Nanobody Design Against Haemophilus influenzae DolP

The binder covers a surface of helices, strands and connecting loops on DolP, an outer membrane lipoprotein of Haemophilus influenzae. None of these designs has been made or assayed, so all structures and binding effects are computed predictions.

Target sequence: CVAAVIGGGAVAAKVATDPRTTGTQIDDETLEFKVENAVEKDAQIKAEGRVNAVSYNGRVLLIGQVPNSDVKDTATALAKGVEGVNEVYNELTVSPKISFAQISKDSWLTTQVKSKMFVDGRVKATDVKVISENGEVFLLGNVTQSQANAAADIASKISGVKKVIKVFKYLD

Starting nanobody (VHH, 115 residues): QLQLVESGGGLVQAGGSMRLSCAASRNYILRLTGWHRQAPGKQRELVAKIERGRTDYADSVKGRFTISRDNTKNTVYLQMNSLKVEDTAVYYCAATPSVDGPIYWGQGTQVTVSS

In silico complex, binder last:
Amino acid sequence: CVAAVIGGGAVAAKVATDPRTTGTQIDDETLEFKVENAVEKDAQIKAEGRVNAVSYNGRVLLIGQVPNSDVKDTATALAKGVEGVNEVYNELTVSPKISFAQISKDSWLTTQVKSKMFVDGRVKATDVKVISENGEVFLLGNVTQSQANAAADIASKISGVKKVIKVFKYLD
Amino acid sequence: QLQLVESGGGLVQAGGSMRLSCAASRNYILRLTGWHRQAPGKQRELVAKIERGRTDYADSVKGRFTISRDNTKNTVYLQMNSLKVEDTAVYYCAATPSVDGPIYWGQGTQVTVSS
Repeated sequence: CVAAVIGGGAVAAKVATDPRTTGTQIDDETLEFKVENAVEKDAQIKAEGRVNAVSYNGRVLLIGQVPNSDVKDTATALAKGVEGVNEVYNELTVSPKISFAQISKDSWLTTQVKSKMFVDGRVKATDVKVISENGEVFLLGNVTQSQANAAADIASKISGVKKVIKVFKYLD
Repeated sequence: QLQLVESGGGLVQAGGSMRLSCAASRNYILRLTGWHRQAPGKQRELVAKIERGRTDYADSVKGRFTISRDNTKNTVYLQMNSLKVEDTAVYYCAATPSVDGPIYWGQGTQVTVSS
């Protein structure tokens, strides 16, 4: 189930199905690159879209902007075809690409969320992967529900956050 | 650990050309690569970015500067043509090898444009 928490926006929780790492491991950064390359094979995505892939143990989040819903669906199909991908969560929006200024603001939001999580201590900051896109904060990791709620609470209170999306695998 | 090394800076007369290079210390494929500059007494500003082959430029350099990437050398270039005195600044390359990671900066290279 997916839910959004508003912190000045909505927070979403995603409960991943039990993806399994077999005897072959692929690191998240390599998988992110392979997925992004696969998605960019679509000519409309390459020409008109902005797609970033974030991976946590084979659970792949797609974020960014695409020109229409058909291209959004195509991105999911292309991502699923990549070896090592266990699940795809498609959070692409149908909208114009964001500016570099907004990308810079998103980097600031990510930094602030990570800093606040480190200081707060209710969740170990290194257990949560944090990424911001167009003012929306995405949280990934393998944590308890209590830890996930704490991370989302922290993120939702940071000025400029429009929405918090939880993309966790729950340990409890 | 990712390290970025800028090269190619120096002194050039107005109207001249210069090419900056930014090489990564590891055999990574760089995600979101850009050039920023900081003139004396001013804040660092984005000059050019390249994202999966898409390029964007600040209005002040559009048509004069070109960003490009050589994935085989893990290097990003900034070709600067028709240089003006106001282009004088320390130029920094930036890379983010992971979407959720920190932005990595080089040490910077001085570009000085004399009249």

Residues are numbered sequentially along each chain rather than by an antibody scheme. Each variant is built from and compared with the parent sequence, meaning the best design so far. Replacements are always in the binder, whose variable loops are called CDRs.

Q: The first variant changes Thr33 to Val in CDR1 and Thr96 to Arg in CDR3. The starting design cannot be placed reliably on DolP, so the old contacts are unknown. Is this variant predicted to hold on as well as the parent sequence?

A: Yes, and far better; both replacements are kept. Arg96 hydrogen-bonds to target Ser107, despite lying near the positive target Arg50, while Val33 makes no consistent contact. This variant alone cannot divide the credit.

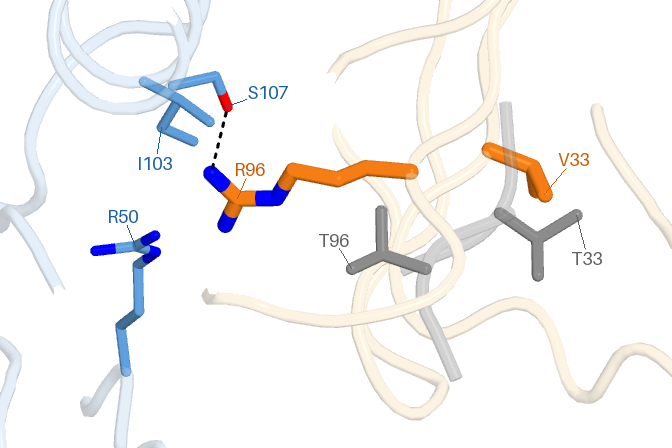
Thr96 to Arg and Thr33 to Val, with old side chains gray, new ones orange, and target Arg50, Ile103 and Ser107 blue. Here and below, any dashes link polar atoms that lie close in one sampled model; a bond that most other predictions lack is treated as absent in the text.

Q: Ile29 in CDR1 grazes target Phe33. Does Ile29 to Phe lose or gain predicted affinity?

A: Neither, so the parent sequence stays. The ring only brushes target Glu29, suggesting that its extra bulk finds little use.

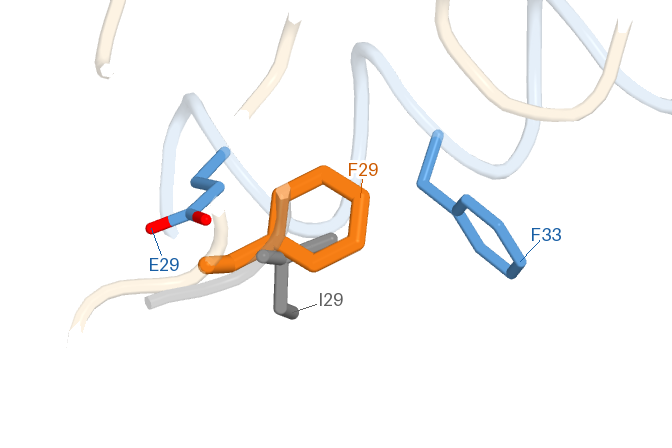
Ile29 to Phe, with target Glu29 and Phe33.

Q: Binder Ile103 in CDR3 rests against target Phe100, Ser104 and Ser107. Is Ile103 to Phe a predicted gain, loss or wash?

A: A loss, and it is dropped. The ring keeps those neighbors and reaches target Ile103, but binder Gly101 loses its backbone hydrogen bond to target Ser107, and binder Trp105 leaves target Phe100. The larger side chain may disturb the fit along this helix.

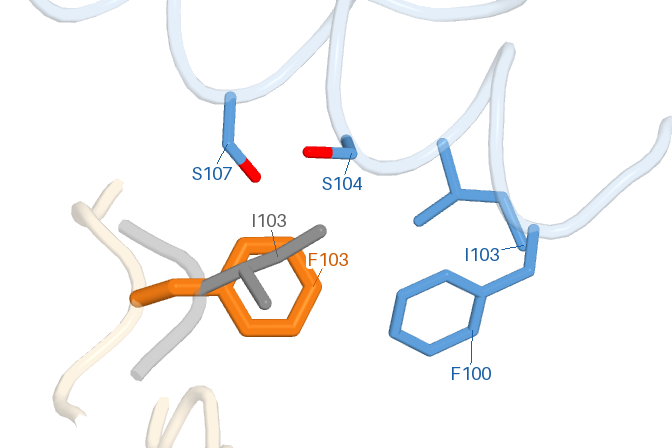
Binder Ile103 to Phe, with target Phe100, Ile103, Ser104 and Ser107.

Q: Arg96 hydrogen-bonds to target Ser107, near target Arg50. With Arg96 to Thr, is the variant expected to bind less or more avidly?

A: Far less avidly in the prediction, so Arg96 stays. The binder again has no reliable placement. Since Val33 is still present, valine alone cannot sustain the earlier gain, and the arginine is needed.

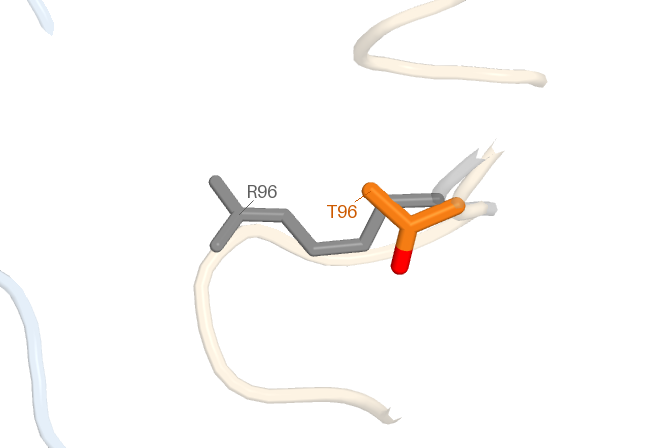
Arg96 to Thr, with the old binder laid onto the new pose and no target residue near enough to draw.

Q: Gly53 in CDR2 has no lasting contact with the target. How does Gly53 to Leu affect the modelled bound state?

A: It is slightly stabilised, and Leu53 joins the parent sequence. The leucine lightly touches target Asn37 and Glu40, perhaps burying a little more surface.

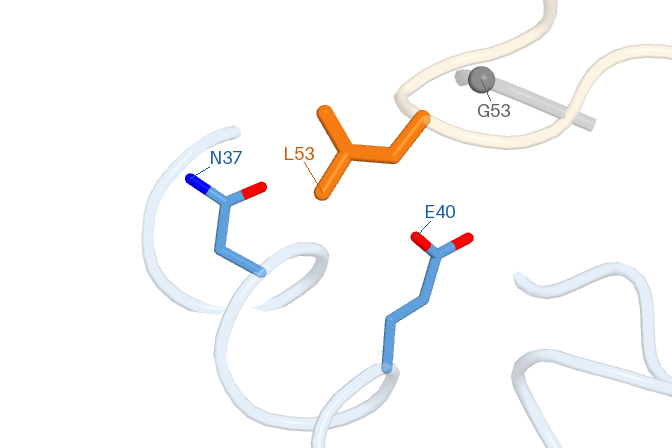
Gly53 to Leu, with target Asn37 and Glu40.

Q: Pro102 in CDR3 skims target Ser107 and Thr111. With Pro102 to Asp, is the binder predicted to hold on as well as before?

A: No, far less well, so proline stays. Asp102 hydrogen-bonds to target Thr111, but CDR2 contacts with target Phe33, Asn37 and Arg50 disappear while others form. Proline's rigid ring may support a loop shape worth more than the new bond.

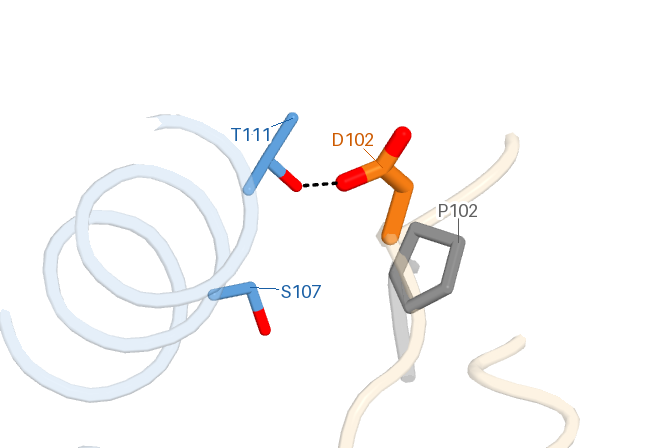
Pro102 to Asp, with target Ser107 and Thr111.

Q: Arg52 in CDR2 lies against target Phe33, forms a salt bridge with target Glu36 and hydrogen-bonds to target Asn37. Does Arg52 to Ser lose or gain affinity?

A: It gains predicted affinity and is carried forward. The binder shifts, and Ser52 hydrogen-bonds to target Glu36 and Glu40. Hydrogen bonds also form from binder Arg31 to the target Ala53 backbone, from the binder Leu53 backbone to target Glu40, and from binder Arg96 to target Ser107. A small polar residue probably lets CDR2 settle better against the acidic helix.

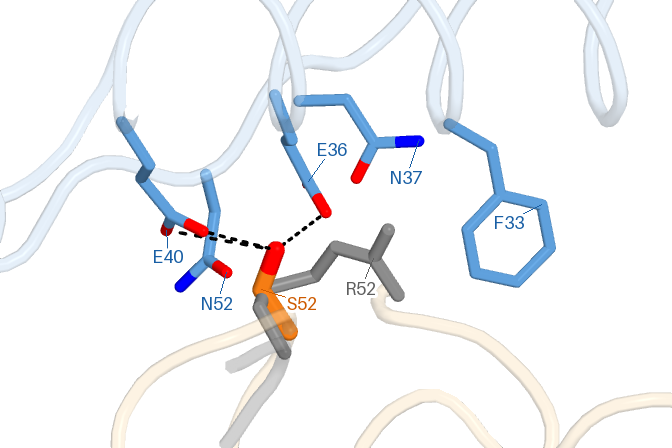
Arg52 to Ser, with target Phe33, Glu36, Asn37 and Glu40.

Q: Arg31 in CDR1 forms salt bridges with target Glu32 and Glu36 and hydrogen-bonds to the target Ala53 backbone. Is Arg31 to Lys a computed gain, loss or wash?

A: A wash, and arginine remains. Although the pose moves, lysine preserves these interactions and also meets target Phe33. Either positive side chain seems to suit the glutamates.

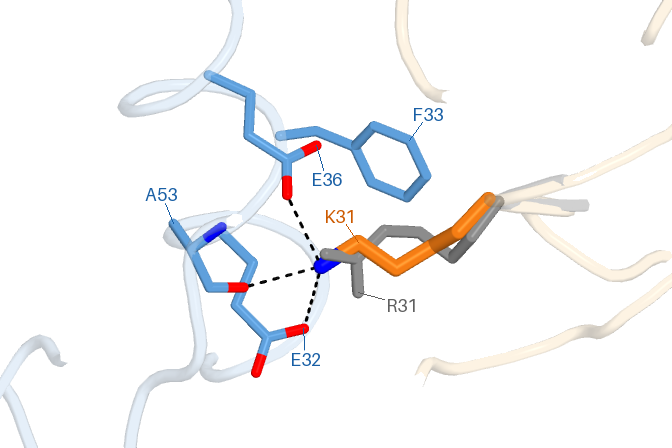
Arg31 to Lys, with target Glu32, Phe33, Glu36 and Ala53.

Q: Arg31 to Tyr replaces the same partner of target Glu32 and Glu36. Is this variant expected to bind less or more avidly?

A: Far less avidly, by prediction, and it is discarded. Tyrosine hydrogen-bonds to target Glu36 and Asn52, but the salt bridges vanish, as do the hydrogen bonds from binder Ser52 and Leu53 to target Glu40. A neutral ring apparently cannot substitute for the charge.

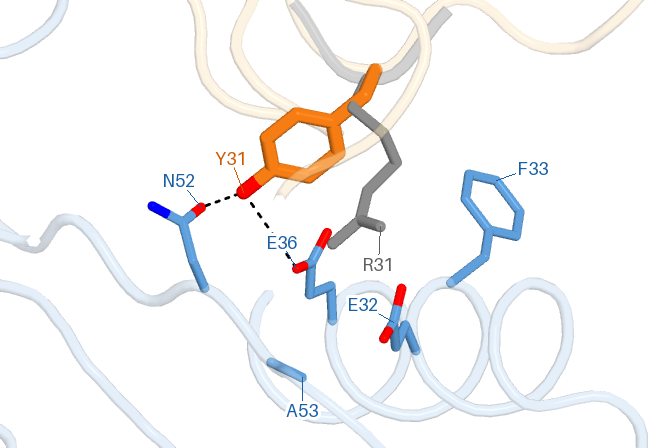
Arg31 to Tyr, with target Glu32, Glu36 and Asn52.

Q: Val99 in CDR3 sits against target Asn52 and Ile131. What does Val99 to Arg do to the modelled bound state?

A: It is slightly destabilised, so valine stays. In a shifted pose, Arg99 pairs with target Glu32 and Glu36 and bonds to the target Ala53 backbone, while binder Arg31 loses its links to target Glu32 and Ala53. The arginines seem to compete for one site.

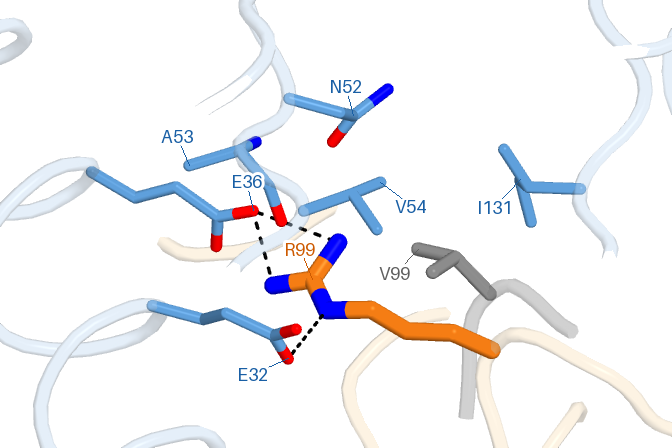
Val99 to Arg, with target Glu32, Glu36, Ala53 and Ile131.

Q: Lys49 in CDR2 just reaches target Phe100. With Lys49 to Ile, is the binder predicted to hold on as well as before?

A: No, slightly less well, and lysine is retained. Isoleucine presses against target Phe100, but the binder moves and the two chains' N-terminal segments meet. Binder Ser52 loses its bond to target Glu36 and binder Val99 leaves target Ile131, which may outweigh the added packing.

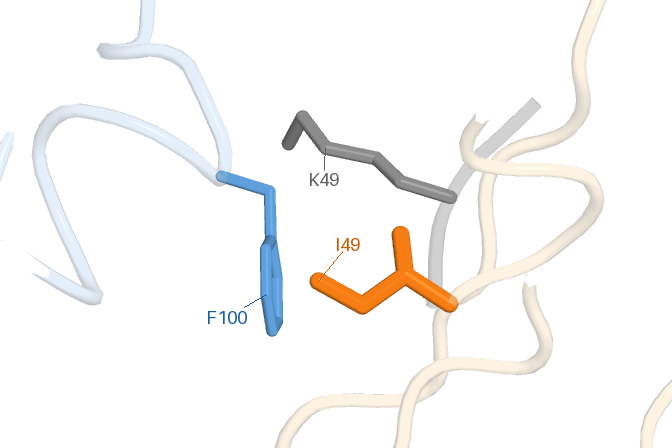
Lys49 to Ile, with target Phe100.

Q: Val99 to Thr puts a hydroxyl on the side chain touching target Asn52 and Ile131. Does predicted affinity fall or rise?

A: Neither, and the parent sequence stands. Threonine lightly contacts target Val54 and Ile131. Its valine-like size and branching may explain the tolerance.

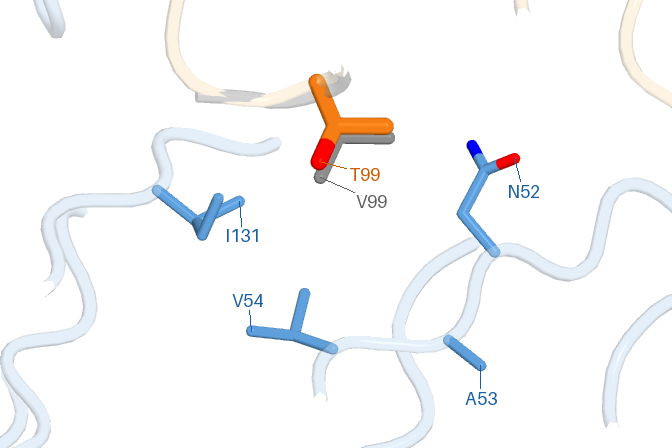
Val99 to Thr, with target Asn52, Val54 and Ile131.

Q: Leu53 leans on target Asn37 and Glu40, with its backbone hydrogen-bonded to the latter. Is Leu53 to Gln a predicted gain, loss or wash?

A: A wash, so leucine stays. Glutamine hydrogen-bonds to target Asn37 and keeps the backbone bond, apparently trading packing for a polar contact of similar worth.

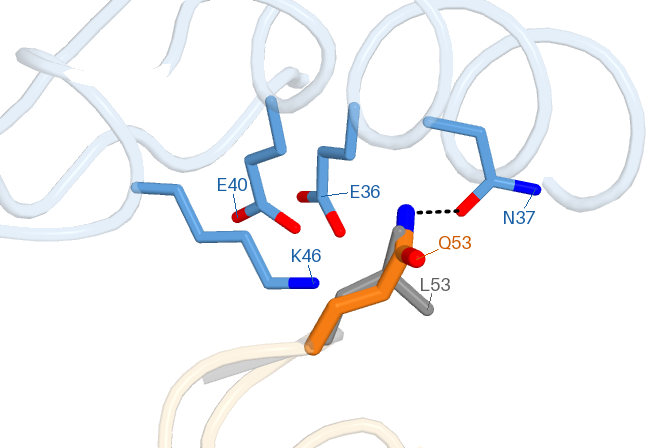
Leu53 to Gln, with target Asn37 and Glu40.

Q: Binder Val99 touches target Asn52 and Ile131, and binder Ile103 touches target Phe100, Ser104 and Ser107. With Val99 to Arg and Ile103 to Phe together, is the variant expected to bind less or more avidly?

A: About equally avidly in the model, and neither is kept. The pose changes, with Arg99 bridging target Glu32 and Glu36 while retaining valine's neighbors, and Phe103 only grazing target Ser107. Each replacement is unfavorable alone, so their effects do not simply add; the contacts do not clearly explain why.

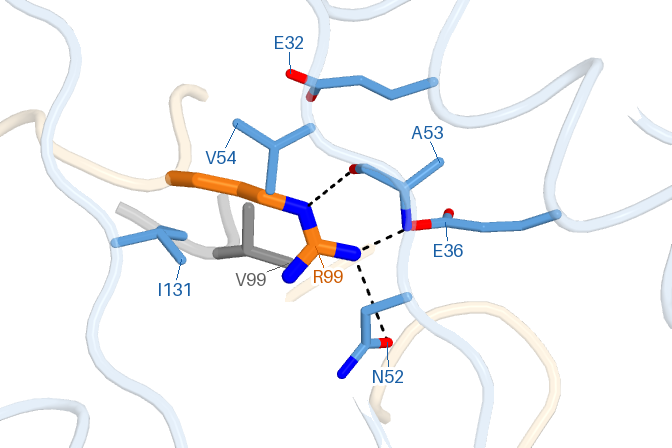
Val99 to Arg in the paired variant, with target Glu32, Glu36, Asn52 and Ile131.

Q: Ile29 now rests on target Phe33. How does Ile29 to Asp affect the computed bound state?

A: It is essentially unaltered, and isoleucine remains. Aspartate lies against the same ring, suggesting that this position need not be hydrophobic.

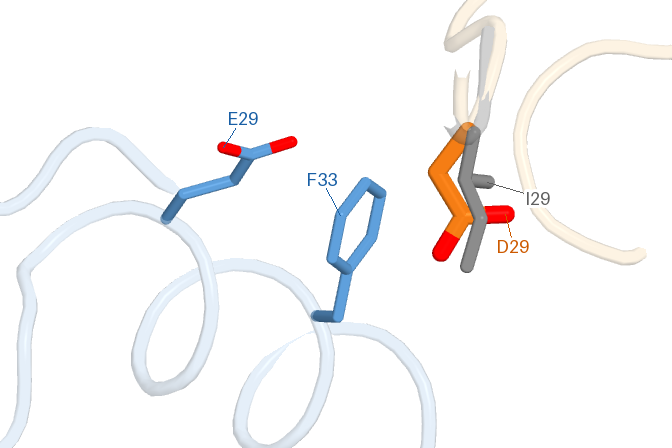
Ile29 to Asp, with target Glu29 and Phe33.

Q: Ile29 contacts target Phe33, while Arg54 in CDR2 forms a salt bridge with target Glu40, bonds to the target Val51 backbone and abuts target Arg50. With Ile29 to Leu and Arg54 to Tyr, is the binder predicted to hold on as well?

A: Yes, about as well, and the parent sequence is unchanged. Leu29 keeps the contact with target Phe33. Tyr54 hydrogen-bonds to target Glu40 and the target Val51 backbone, and lies along target Lys46, Gly49 and Arg50. Relief of charge repulsion may offset the lost salt bridge, though neither replacement is tried alone.

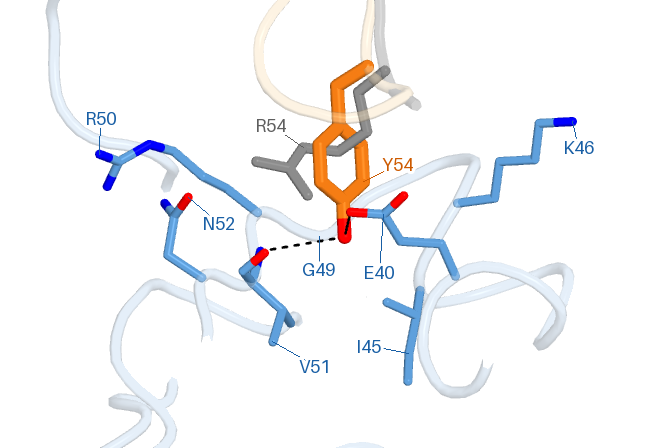
Arg54 to Tyr, with target Glu40, Lys46, Gly49, Arg50 and Val51.

Q: Arg31 engages target Glu32, Glu36 and the backbone of target Ala53. Does Arg31 to Phe lose or gain affinity?

A: It loses predicted affinity and is set aside. The binder shifts, the ring rests on target Asn52, and binder Ser52 and Leu53 lose their hydrogen bonds to target Glu40. Together with the lysine and tyrosine variants, this points to a need for positive charge here.

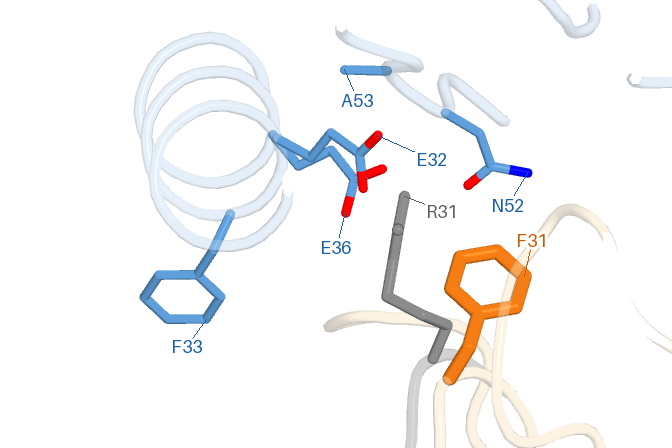
Arg31 to Phe, with target Glu32, Glu36 and Asn52.

The best design overall carries Thr33 to Val, Arg52 to Ser, Gly53 to Leu and Thr96 to Arg. It is predicted to bind far better than the starting nanobody, with a confidently modelled interface.

Final sequence: QLQLVESGGGLVQAGGSMRLSCAASRNYILRLVGWHRQAPGKQRELVAKIESLRTDYADSVKGRFTISRDNTKNTVYLQMNSLKVEDTAVYYCAARPSVDGPIYWGQGTQVTVSS

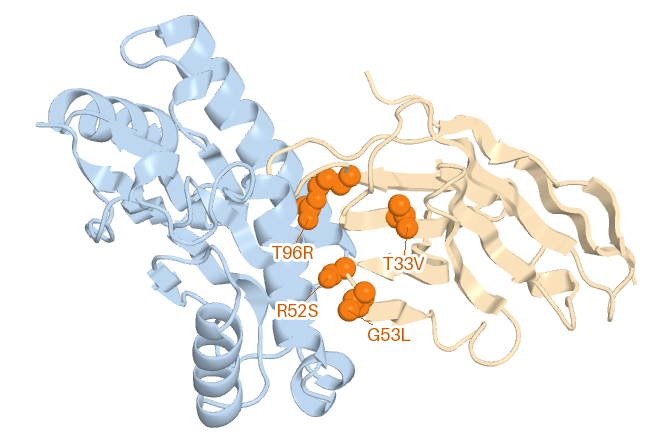
The final complex, with the target pale blue, the binder pale orange and side chains that differ from the start as orange spheres.

At the target's acidic helix, the predictions favor Arg or Lys at binder position 31 to pair with target Glu32 and Glu36. They also favor a small polar serine at binder 52 for target Glu36 and Glu40, followed by Leu or Gln at 53. At the helix bearing target Phe100 and Ser107, they favor binder Arg96, Pro102 and Ile103, with binder Leu32, His36, Leu46 and Trp105 also gathered around the target's phenyl ring. Binder Glu51, Asp56 and Asp100 form modelled salt bridges with target Arg50, Lys97 and Lys114, respectively, although no variant replaces them.

Binder position 29 is permissive, 99 accepts threonine, and 54 accepts tyrosine, at least alongside Leu29. The predictions argue against aromatic rings at 31, aspartate at 102 and phenylalanine alone at 103, and more mildly against isoleucine at 49 or arginine alone at 99. Each of these makes new local contacts while costing established ones elsewhere.